Scientist: The target is an NYN domain-containing protein from Candidatus Saccharibacteria: MNLREAKTYIYIDVSNIRHACLWSCGFVLDFIKLYNYLKEKYPNVQEIRYYEGISSSDSKKMEHFRFLSEKVGYKICSLSRKSYIEPPKYEKYRCANCGSLNNIKVLSKNVKLKSNIDVYLTSDLLECVARSKDPINIIILSCDGDYAEAIKATLRLSPDSCVTVLATPVTEINNCLSVRLKQLSRELDRSNYKLSNINNIRDYVAQSFEGGKNKLKK

The starting binder is a nanobody: QVQLQESGGGLVQAGGSLRLSCAASGIDISDAHLAWYRQTPGKQRERIAIIQKNGIAIYVDSVKGRFTISRDDAKNTMYLQMNSLIPEDTAVYYCNLLYISEYEELAFWGRGTQVTVSS

The predicted pose of the binder on its target:
């Protein structure tokens, strides 16, 4: 099958890949440059989906999403972030004097904001695969190993399709790439699964650091 | 602006030592993670050490035990002490400042300093 003419669908786990580029590779991802790179790199791009959670009170982020949709071309896929309090954690220790096993409650005091972006992305991905009659190209930007099962399901539903994960490389310091995504290369045929290194294209997709602060929209 | 300026590079014989400095201006380093990278021609920059804002230092295996990263937040400066140098350490060395919070993600780079280790 010649996938050069196949339709391409691109799914970006924004918070994950943005953090990974910064933490593992030391650069800030520029989503305008990224859009242009992806449109030029891959054939027959149908849509580029931008998955990021948002607080309903964040009017600046809402305006930025509108810009990304209307002026750049992303399909914005957002969920409201929800607050929760982390449950208490318990750890066991053995008393050095008497040998008895005891529990120590390790408390979390932080309120966490969370959204289920990975579930949303995965649902959209599998719906796209199920509706497609012909093999397709799928590009996922994330280091998160939770997508490994979705990738396998995609290829069971569409055996001639190709899934490319564009992620940061394995690093000795501050590695973000899940071992599960790397292990898929052993489990899947190279014609159907590719793990690509986003650091290789940093010169095309990174924000400039000249002239002071990088400008992040948050 | 924010500027990072490396110094202390140069030519050294194998087995020798160098101390690199990275002076920051326009930003307070006390809340930042600080890293050293190096690059040889035709290859990607590689992070070789990071010192986190909490003071924890992490190294790649190829420099562990020979290189020491440190920070002096009062002088707004990071250092890399490089001992037992070998020709494979020859590269341009870059300092990198990472500021990561809920509200901002910032990265800054120095211009680099050449280290050349002769046999």
């Amino acid at each position: 099958m010649n996938l050069r003419e196949a339709k391409t669908y691109i799914y970006i786990d924004v918070s994950n890949i943005r953090h990974a580029c910064l933490w593992s590779c030391g650069f800030v991802l520029d989503f305008i440059k990224l859009y242009n790179y992806l449109k030029e790199k891959y054939p027959n791009v149908q849509e580029i989906r931008y998955y990021e959670g948002i607080s309903s009170s964040d009017s600046k982020k809402m305006e930025h999403f509108r810009f990304l949709s209307e002026k750049v071309g992303y399909k914005i896929c957002s969920l409201s972030r929800k607050s929760y309090i982390e449950p208490p954690k318990y750890e066991k220790y053995r008393c050095a004097n008497c040998g008895s096993l005891n529990n120590i409650k390790v408390l979390s005091k932080n309120v966490k904001l969370k959204s289920n972006i990975d579930v949303y992305l995965t649902s959209d991905l599998l719906e796209c695969v199920a509706r497609s009659k012909d093999p397709i190209n799928i590009i996922i930007l994330s280091c998160d190993g939770d997508y490994a099962e979705a990738i396998k399901a995609t290829l069971r539903l569409s055996p001639d399709s190709c899934v490319t994960v564009l992620a940061t490389p394995v690093t000795e310091i501050n590695n973000c790439l899940s071992v599960r995504l790397k292990q898929l290369s052993r489990e899947l045929d190279r014609s159907n699964y590719k793990l690509s290194n986003i650091n290789n294209i940093r010169d095309y997709v990174a924000q400039s650091f000249e002239g002071g602060k990088n400008k992040l929209k948050k | 602006q924010v500027q990072l300026q490396e110094s202390g590079g140069g030519l050294v014989q194998a087995g020798g030592s160098l101390r690199l400095s990275c002076a920051a201006s326009g930003i307070d380093i006390s809340d930042a993670h600080l890293a050293w990278y190096r690059q040889t021609p035709g290859k990607q920059r590689e992070r070789i050490a990071i010192i986190q804002k909490n003071g924890i230092a992490i190294y790649v295996d190829s420099v562990k035990g020979r290189f020491t990263i440190s920070r002096d937040d009062a002088k707004n400066t990071m250092y890399l002490q490089m001992n037992s140098l070998i020709p494979e350490d020859t590269a341009v060395y870059y300092c990198n400042l990472l500021y990561i919070s809920e509200y901002e993600e910032l990265a800054f780079w120095g211009r680099g300093t050449q280290v050349t280790v002769s046999s």

Where do they meet?

Colleague: Around the target's helical Arg18, Leu22 and Trp23, and loops bearing Gly26, Ile173 and Phe209. The binder's CDR3 covers Leu22, while its CDR2 and nearby framework gather around Ile173. Numbering is sequential along each chain, not an antibody scheme. All structures and changes in binding here are predicted, not measured.

Scientist: The starting binder is our reference. How do the binder edits Gly26Glu and Ile100Met together change affinity?

Colleague: They probably raise it, and this candidate becomes the reference. Position 26 in CDR1 makes no lasting contact before or after. In CDR3, Met100 lies against the target's Leu22 and Trp23, as isoleucine does, but the pose shifts and the binder's Leu106 reaches the target's Leu216. Flexible methionine may fit that hydrophobic patch better, though neither edit can be credited alone.

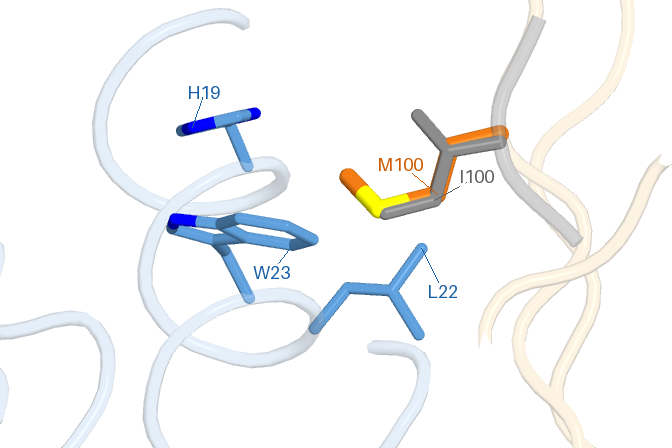
Ile100Met beside the target's His19, Leu22 and Trp23, with the old side chain gray, the new one orange and target residues blue. Only one of the repeated predictions is pictured each time, with dashes for its possible hydrogen bonds; the discussion ignores those that don't recur across predictions.

Scientist: Sort Phe108Ser: stronger binder, weaker binder or no change?

Colleague: A much weaker binder, by prediction. In the reference, this CDR3 ring rests against the target's Lys215; with serine, no reliable pose emerges. A small polar side chain presumably cannot replace the ring's broad nonpolar surface.

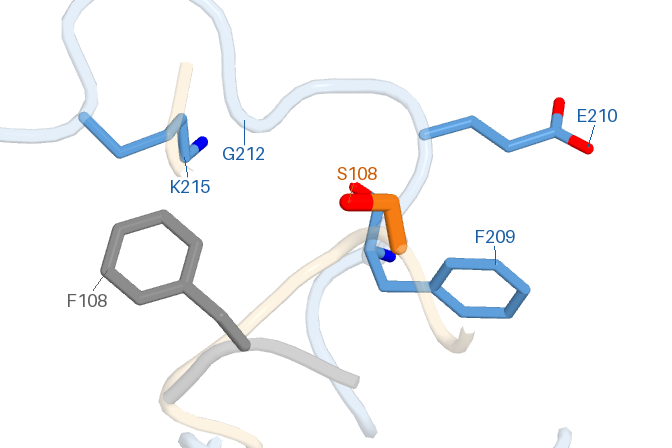
Phe108Ser overlaid on the reference pose, near the target's Phe209 and Lys215.

Scientist: Rate Glu102Tyr as a modification to binding.

Colleague: Neutral, most likely, so the reference stays. The CDR3 glutamate only grazes the target's Leu113, while tyrosine hydrogen-bonds to its Arg81. A bond at the rim may gain little because water offers competing partners.

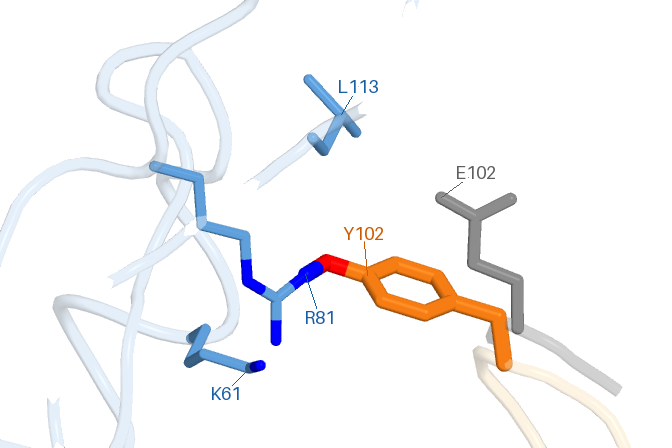
Glu102Tyr with the target's Lys61, Arg81 and Leu113.

Scientist: What's the binding outcome of Ile50Val, Tyr59Lys, Glu104Arg and Phe108Asn together?

Colleague: A large predicted reduction, with no dependable pose. In the reference, CDR2's Ile50 sits against the target's Ile173 and Tyr59 brushes it; in CDR3, Glu104 skims the target's Leu216 and Phe108 meets its Lys215. The edits remove nonpolar surface and add positive charge. Losing Phe108 could suffice, given the serine result, but the effects can't be separated.

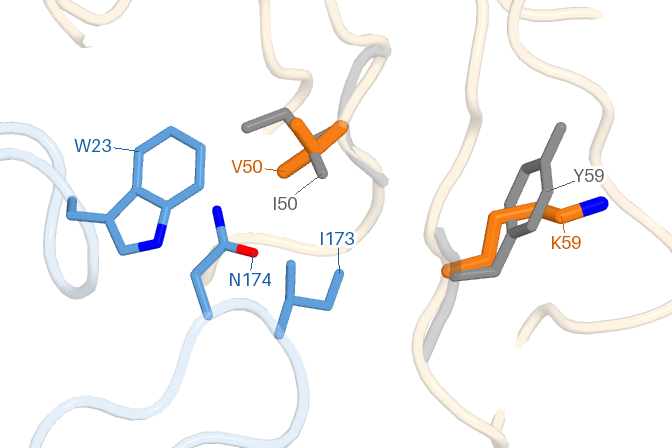
Ile50Val and Tyr59Lys overlaid on the reference pose, near the target's Trp23, Ile173 and Asn174.

Scientist: If we swap in Leu98Ile, does the binder hold on any differently?

Colleague: Yes, it is predicted to hold on better, and this becomes the reference. Leucine at this CDR3 position touches the target's Leu22 and Gly26; isoleucine keeps just Leu22. The contacts don't explain the gain, though branching nearer the backbone might steady the binder's strand.

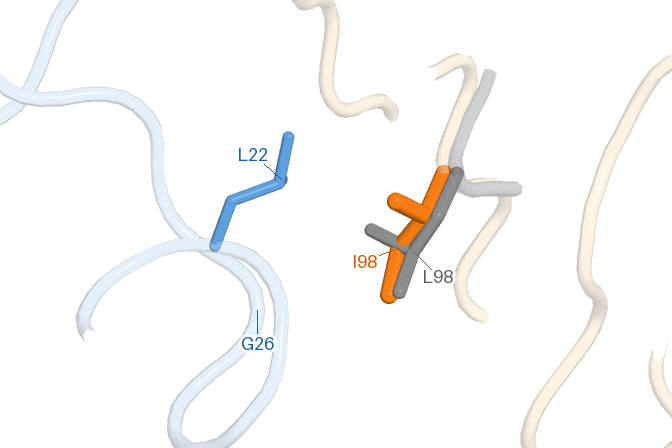
Leu98Ile beside the target's Leu22 and Gly26.

Scientist: Could Tyr59Met cost the binder some grip?

Colleague: No, the predicted grip stays about the same, and we keep the reference. Either side chain only brushes the target's Ile173, suggesting that the ring matters little. Elsewhere, the binder's Phe108 meets the target's Phe209 without evident benefit.

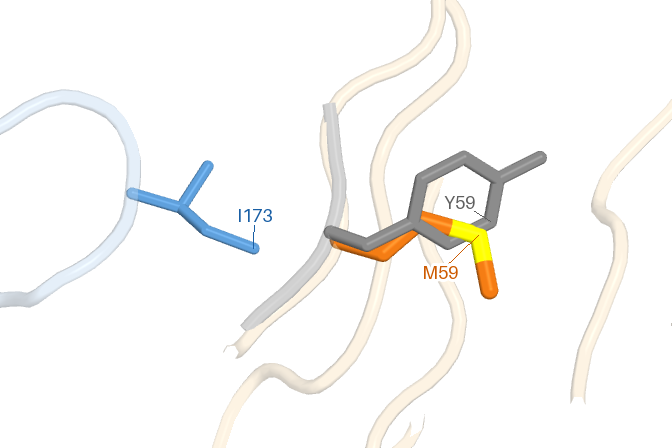
Tyr59Met next to the target's Ile173.

Scientist: How does His33Ile change affinity?

Colleague: It probably lowers it sharply. This CDR1 histidine lies against the target's Trp23, and with isoleucine the complex has no trustworthy pose. A flat, polar ring may suit tryptophan in a way that a branched aliphatic group cannot.

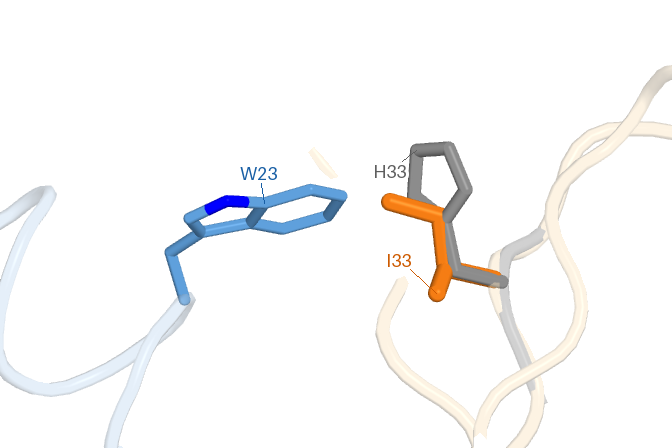
His33Ile overlaid on the reference pose, beside the target's Trp23.

Scientist: Where does Asp28Tyr fall: stronger, weaker or unchanged?

Colleague: Unchanged in the prediction, so it isn't kept. Neither residue at this CDR1 position engages the target consistently. The binder's Asn96 and Ile98 gain contact with the target's Gly26, and Phe108 replaces Trp109 against the target's Phe209, apparently to little net effect.

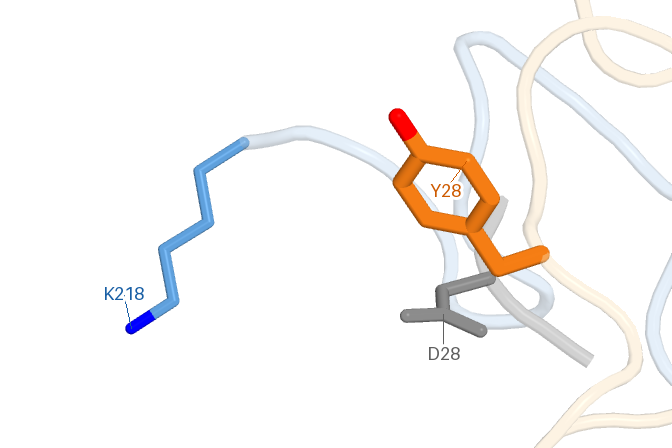
Asp28Tyr with the target's Lys218.

Scientist: How would you rate Glu26Leu, Tyr59Phe, Tyr99His and Ala107Leu combined?

Colleague: Very harmful, most likely. Position 26 stays out of contact, 59 still grazes the target's Ile173, and 99 loses its faint touch on the target's Leu22. Ala107 in CDR3 rests on the target's Phe27, whereas leucine meets Leu22 and Val28 and forms a backbone hydrogen bond with Asn214.

Despite other new contacts with the target's Leu22 and Trp23, the binder's Trp109 loses its hold on the target's Gly26, and its Gln44 loses a hydrogen bond to Asn200. Extra bulk at 107 may pry that side loose, but no edit is isolated here.

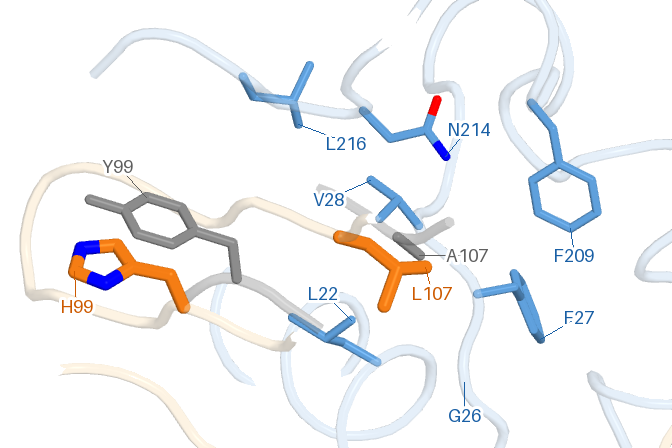
Ala107Leu and Tyr99His among target residues including Leu22, Phe27, Val28 and Asn214.

Scientist: What does Asn96Asp do to binding?

Colleague: It brings a large predicted reduction, leaving no credible pose. Asn96, at the base of CDR3, sits just within reach of the target's Gly26. Aspartate is similar in size, but it cannot donate a side-chain hydrogen bond, and its charge may be costly to bury there.

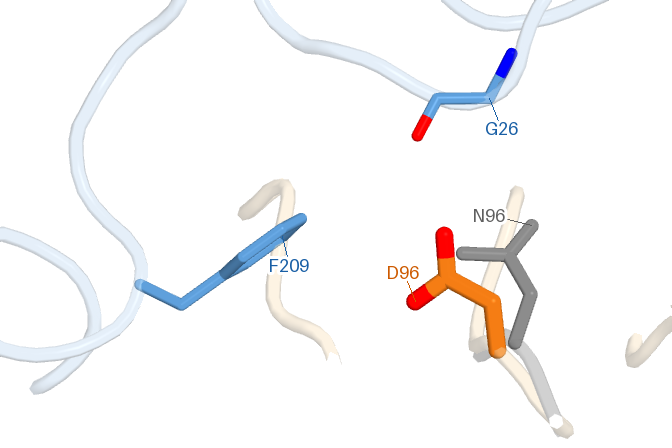
Asn96Asp overlaid on the reference pose, near the target's Gly26 and Phe209.

Scientist: With Tyr59Phe alone, does the binder hold on differently?

Colleague: Not really; the predicted hold is as before, and the reference stands. Both rings skim the target's Ile173, so the hydroxyl seems dispensable. The binder's Ile98 also picks up the target's Trp23 and Gly26. This edit alone therefore doesn't account for the earlier combination's decline.

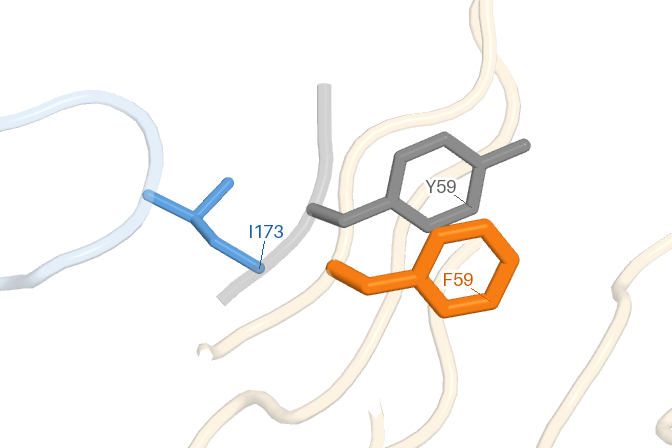
Tyr59Phe next to the target's Ile173.

Scientist: Could Asn96Lys with Leu106Asp loosen the grip?

Colleague: Yes, the predicted grip loosens greatly, and no convincing pose remains. Lysine puts a long, charged chain where Asn96 approaches the target's Gly26, and aspartate replaces the CDR3 leucine lying against the target's Leu216. Either charge could be unwelcome.

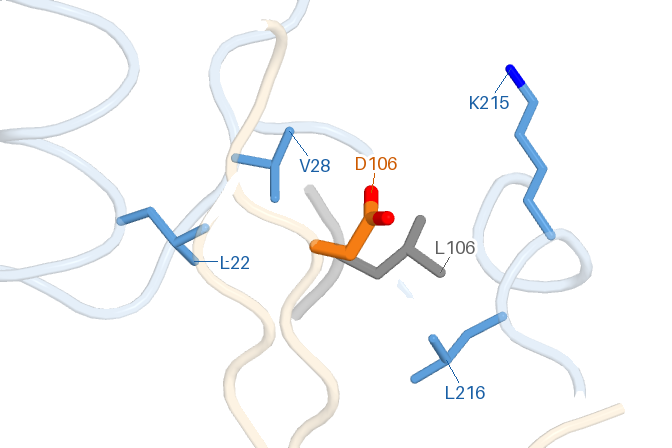
Leu106Asp overlaid on the reference pose, near the target's Leu22, Val28, Lys215 and Leu216.

Scientist: How do Glu26Tyr, Tyr99Asn, Glu104Leu and Leu106Arg together change affinity?

Colleague: They probably lower it steeply; the binder's placement becomes uncertain. In the reference, Glu26 has no regular partner, Tyr99 grazes the target's Leu22, and Glu104 grazes its Leu216. Only Leu106 makes substantial contact, also with Leu216. Charging that hydrophobic position is a plausible culprit, though again it isn't isolated.

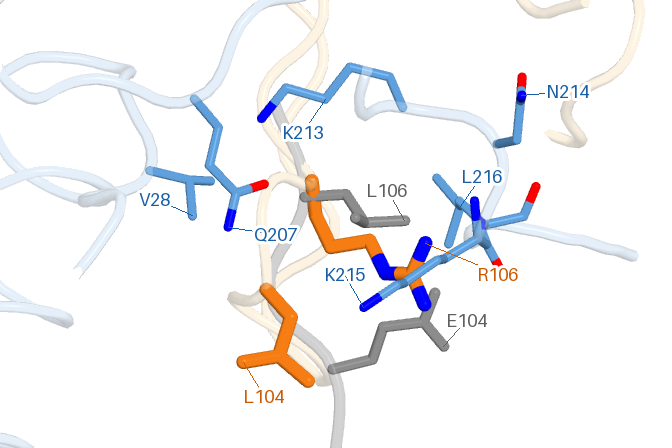
Leu106Arg and Glu104Leu overlaid on the reference pose, near target residues including Val28, Lys215 and Leu216.

Scientist: Which bin for Ala107Val: stronger, weaker or no change?

Colleague: Much weaker, as modelled. Alanine's methyl group nestles against the target's Phe27, and valine yields no well-defined pose. Together with the leucine-bearing candidate, this suggests little room for a larger side chain.

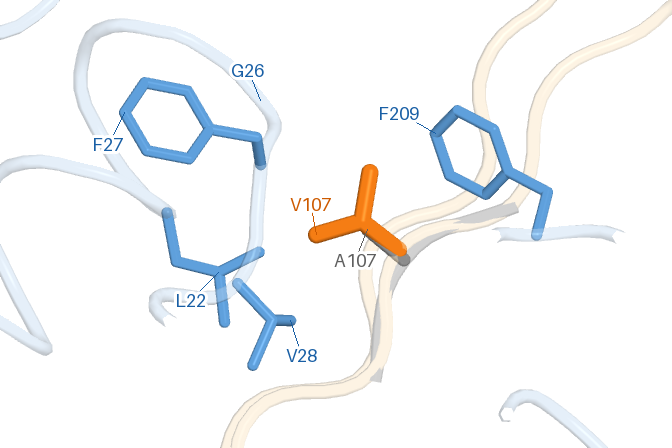
Ala107Val overlaid on the reference pose, near the target's Leu22, Gly26, Phe27 and Val28.

Scientist: What's your rating of Ser30Tyr?

Colleague: Neutral, most likely, and it isn't carried forward. Neither serine nor tyrosine finds a lasting target partner from this part of CDR1, so the ring seems to add nothing. The binder's Phe108 again meets the target's Phe209.

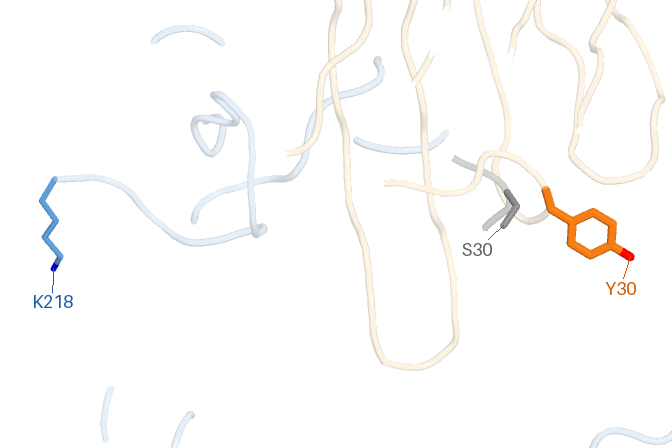
Ser30Tyr with the target's Lys218.

Scientist: What's the outcome of Asp28His, Ala32Phe, Leu97Ile and Tyr103Phe together?

Colleague: A predicted improvement, making this the reference. None of these CDR1 and CDR3 positions contacts the target steadily, before or after. Elsewhere, the binder's Arg47 gains a hydrogen bond to the target's Asn174, Asn96 bonds to the target's Gly26 backbone, and Ile98 reaches its Trp23. The edits may act indirectly by shaping the loops, but the credit can't be divided.

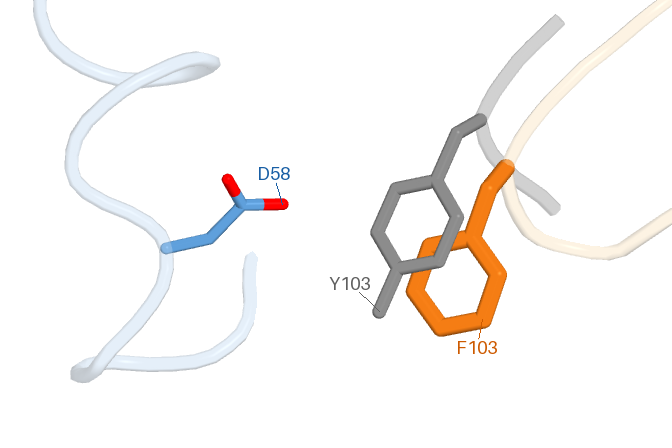
Tyr103Phe with the target's Asp58.

Scientist: If we swap in His33Val, does the hold change?

Colleague: Yes, it is predicted to lose much of its hold, so the reference stays. Valine still touches the target's Trp23, but the pose shifts. As with isoleucine, hydrophobicity alone seems a poor substitute for histidine's shape and polarity.

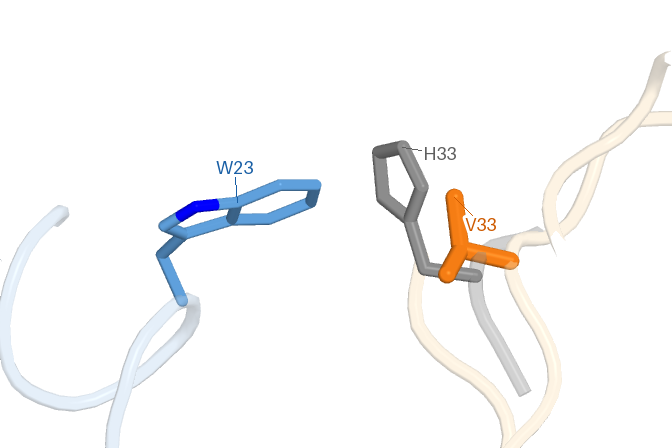
His33Val beside the target's Trp23.

Scientist: Which design is best overall?

Colleague: The one carrying Gly26Glu, Asp28His, Ala32Phe, Leu97Ile, Leu98Ile, Ile100Met and Tyr103Phe: QVQLQESGGGLVQAGGSLRLSCAASEIHISDFHLAWYRQTPGKQRERIAIIQKNGIAIYVDSVKGRFTISRDDAKNTMYLQMNSLIPEDTAVYYCNIIYMSEFEELAFWGRGTQVTVSS

It is predicted to bind far better than the start, with moderate confidence in the interface.

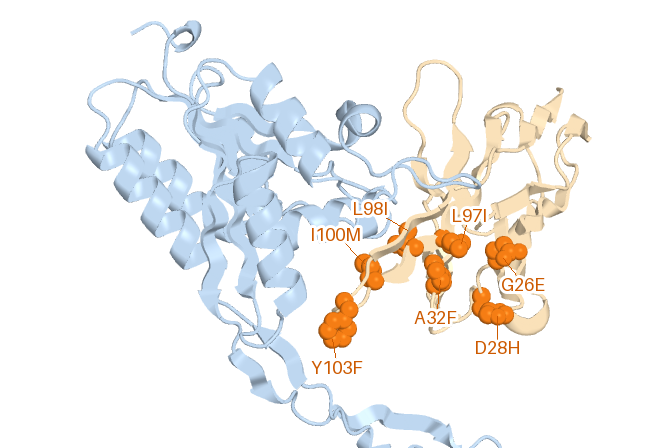
The final complex, with the target pale blue, the binder pale orange and side chains that differ from the start as orange spheres.

Scientist: So what does this target want from a binder?

Colleague: The predictions favor nonpolar cover for the target's Leu22 and Trp23 from Ile98 and Met100, with histidine at 33 against Trp23. They favor small alanine at 107 against the target's Phe27, a ring at 108 near its Phe209, and neutral Asn96 bonding to its Gly26 backbone, as Trp109 does.

The binder's Ile50, Ile58 and Val60 surround the target's Ile173, Arg47 hydrogen-bonds to the target's Trp23 backbone and Asn174, and Glu105 forms a salt bridge with its Arg18, although none of these is varied alone. Binder positions 28, 30, 59 and 102 tolerate the single edits tried, without predicted gain.

The predictions argue against branched aliphatic residues at 33, extra bulk at 107, small polar residues at 108 and charge at 96. Less certainly, they also discourage charge in place of Leu106.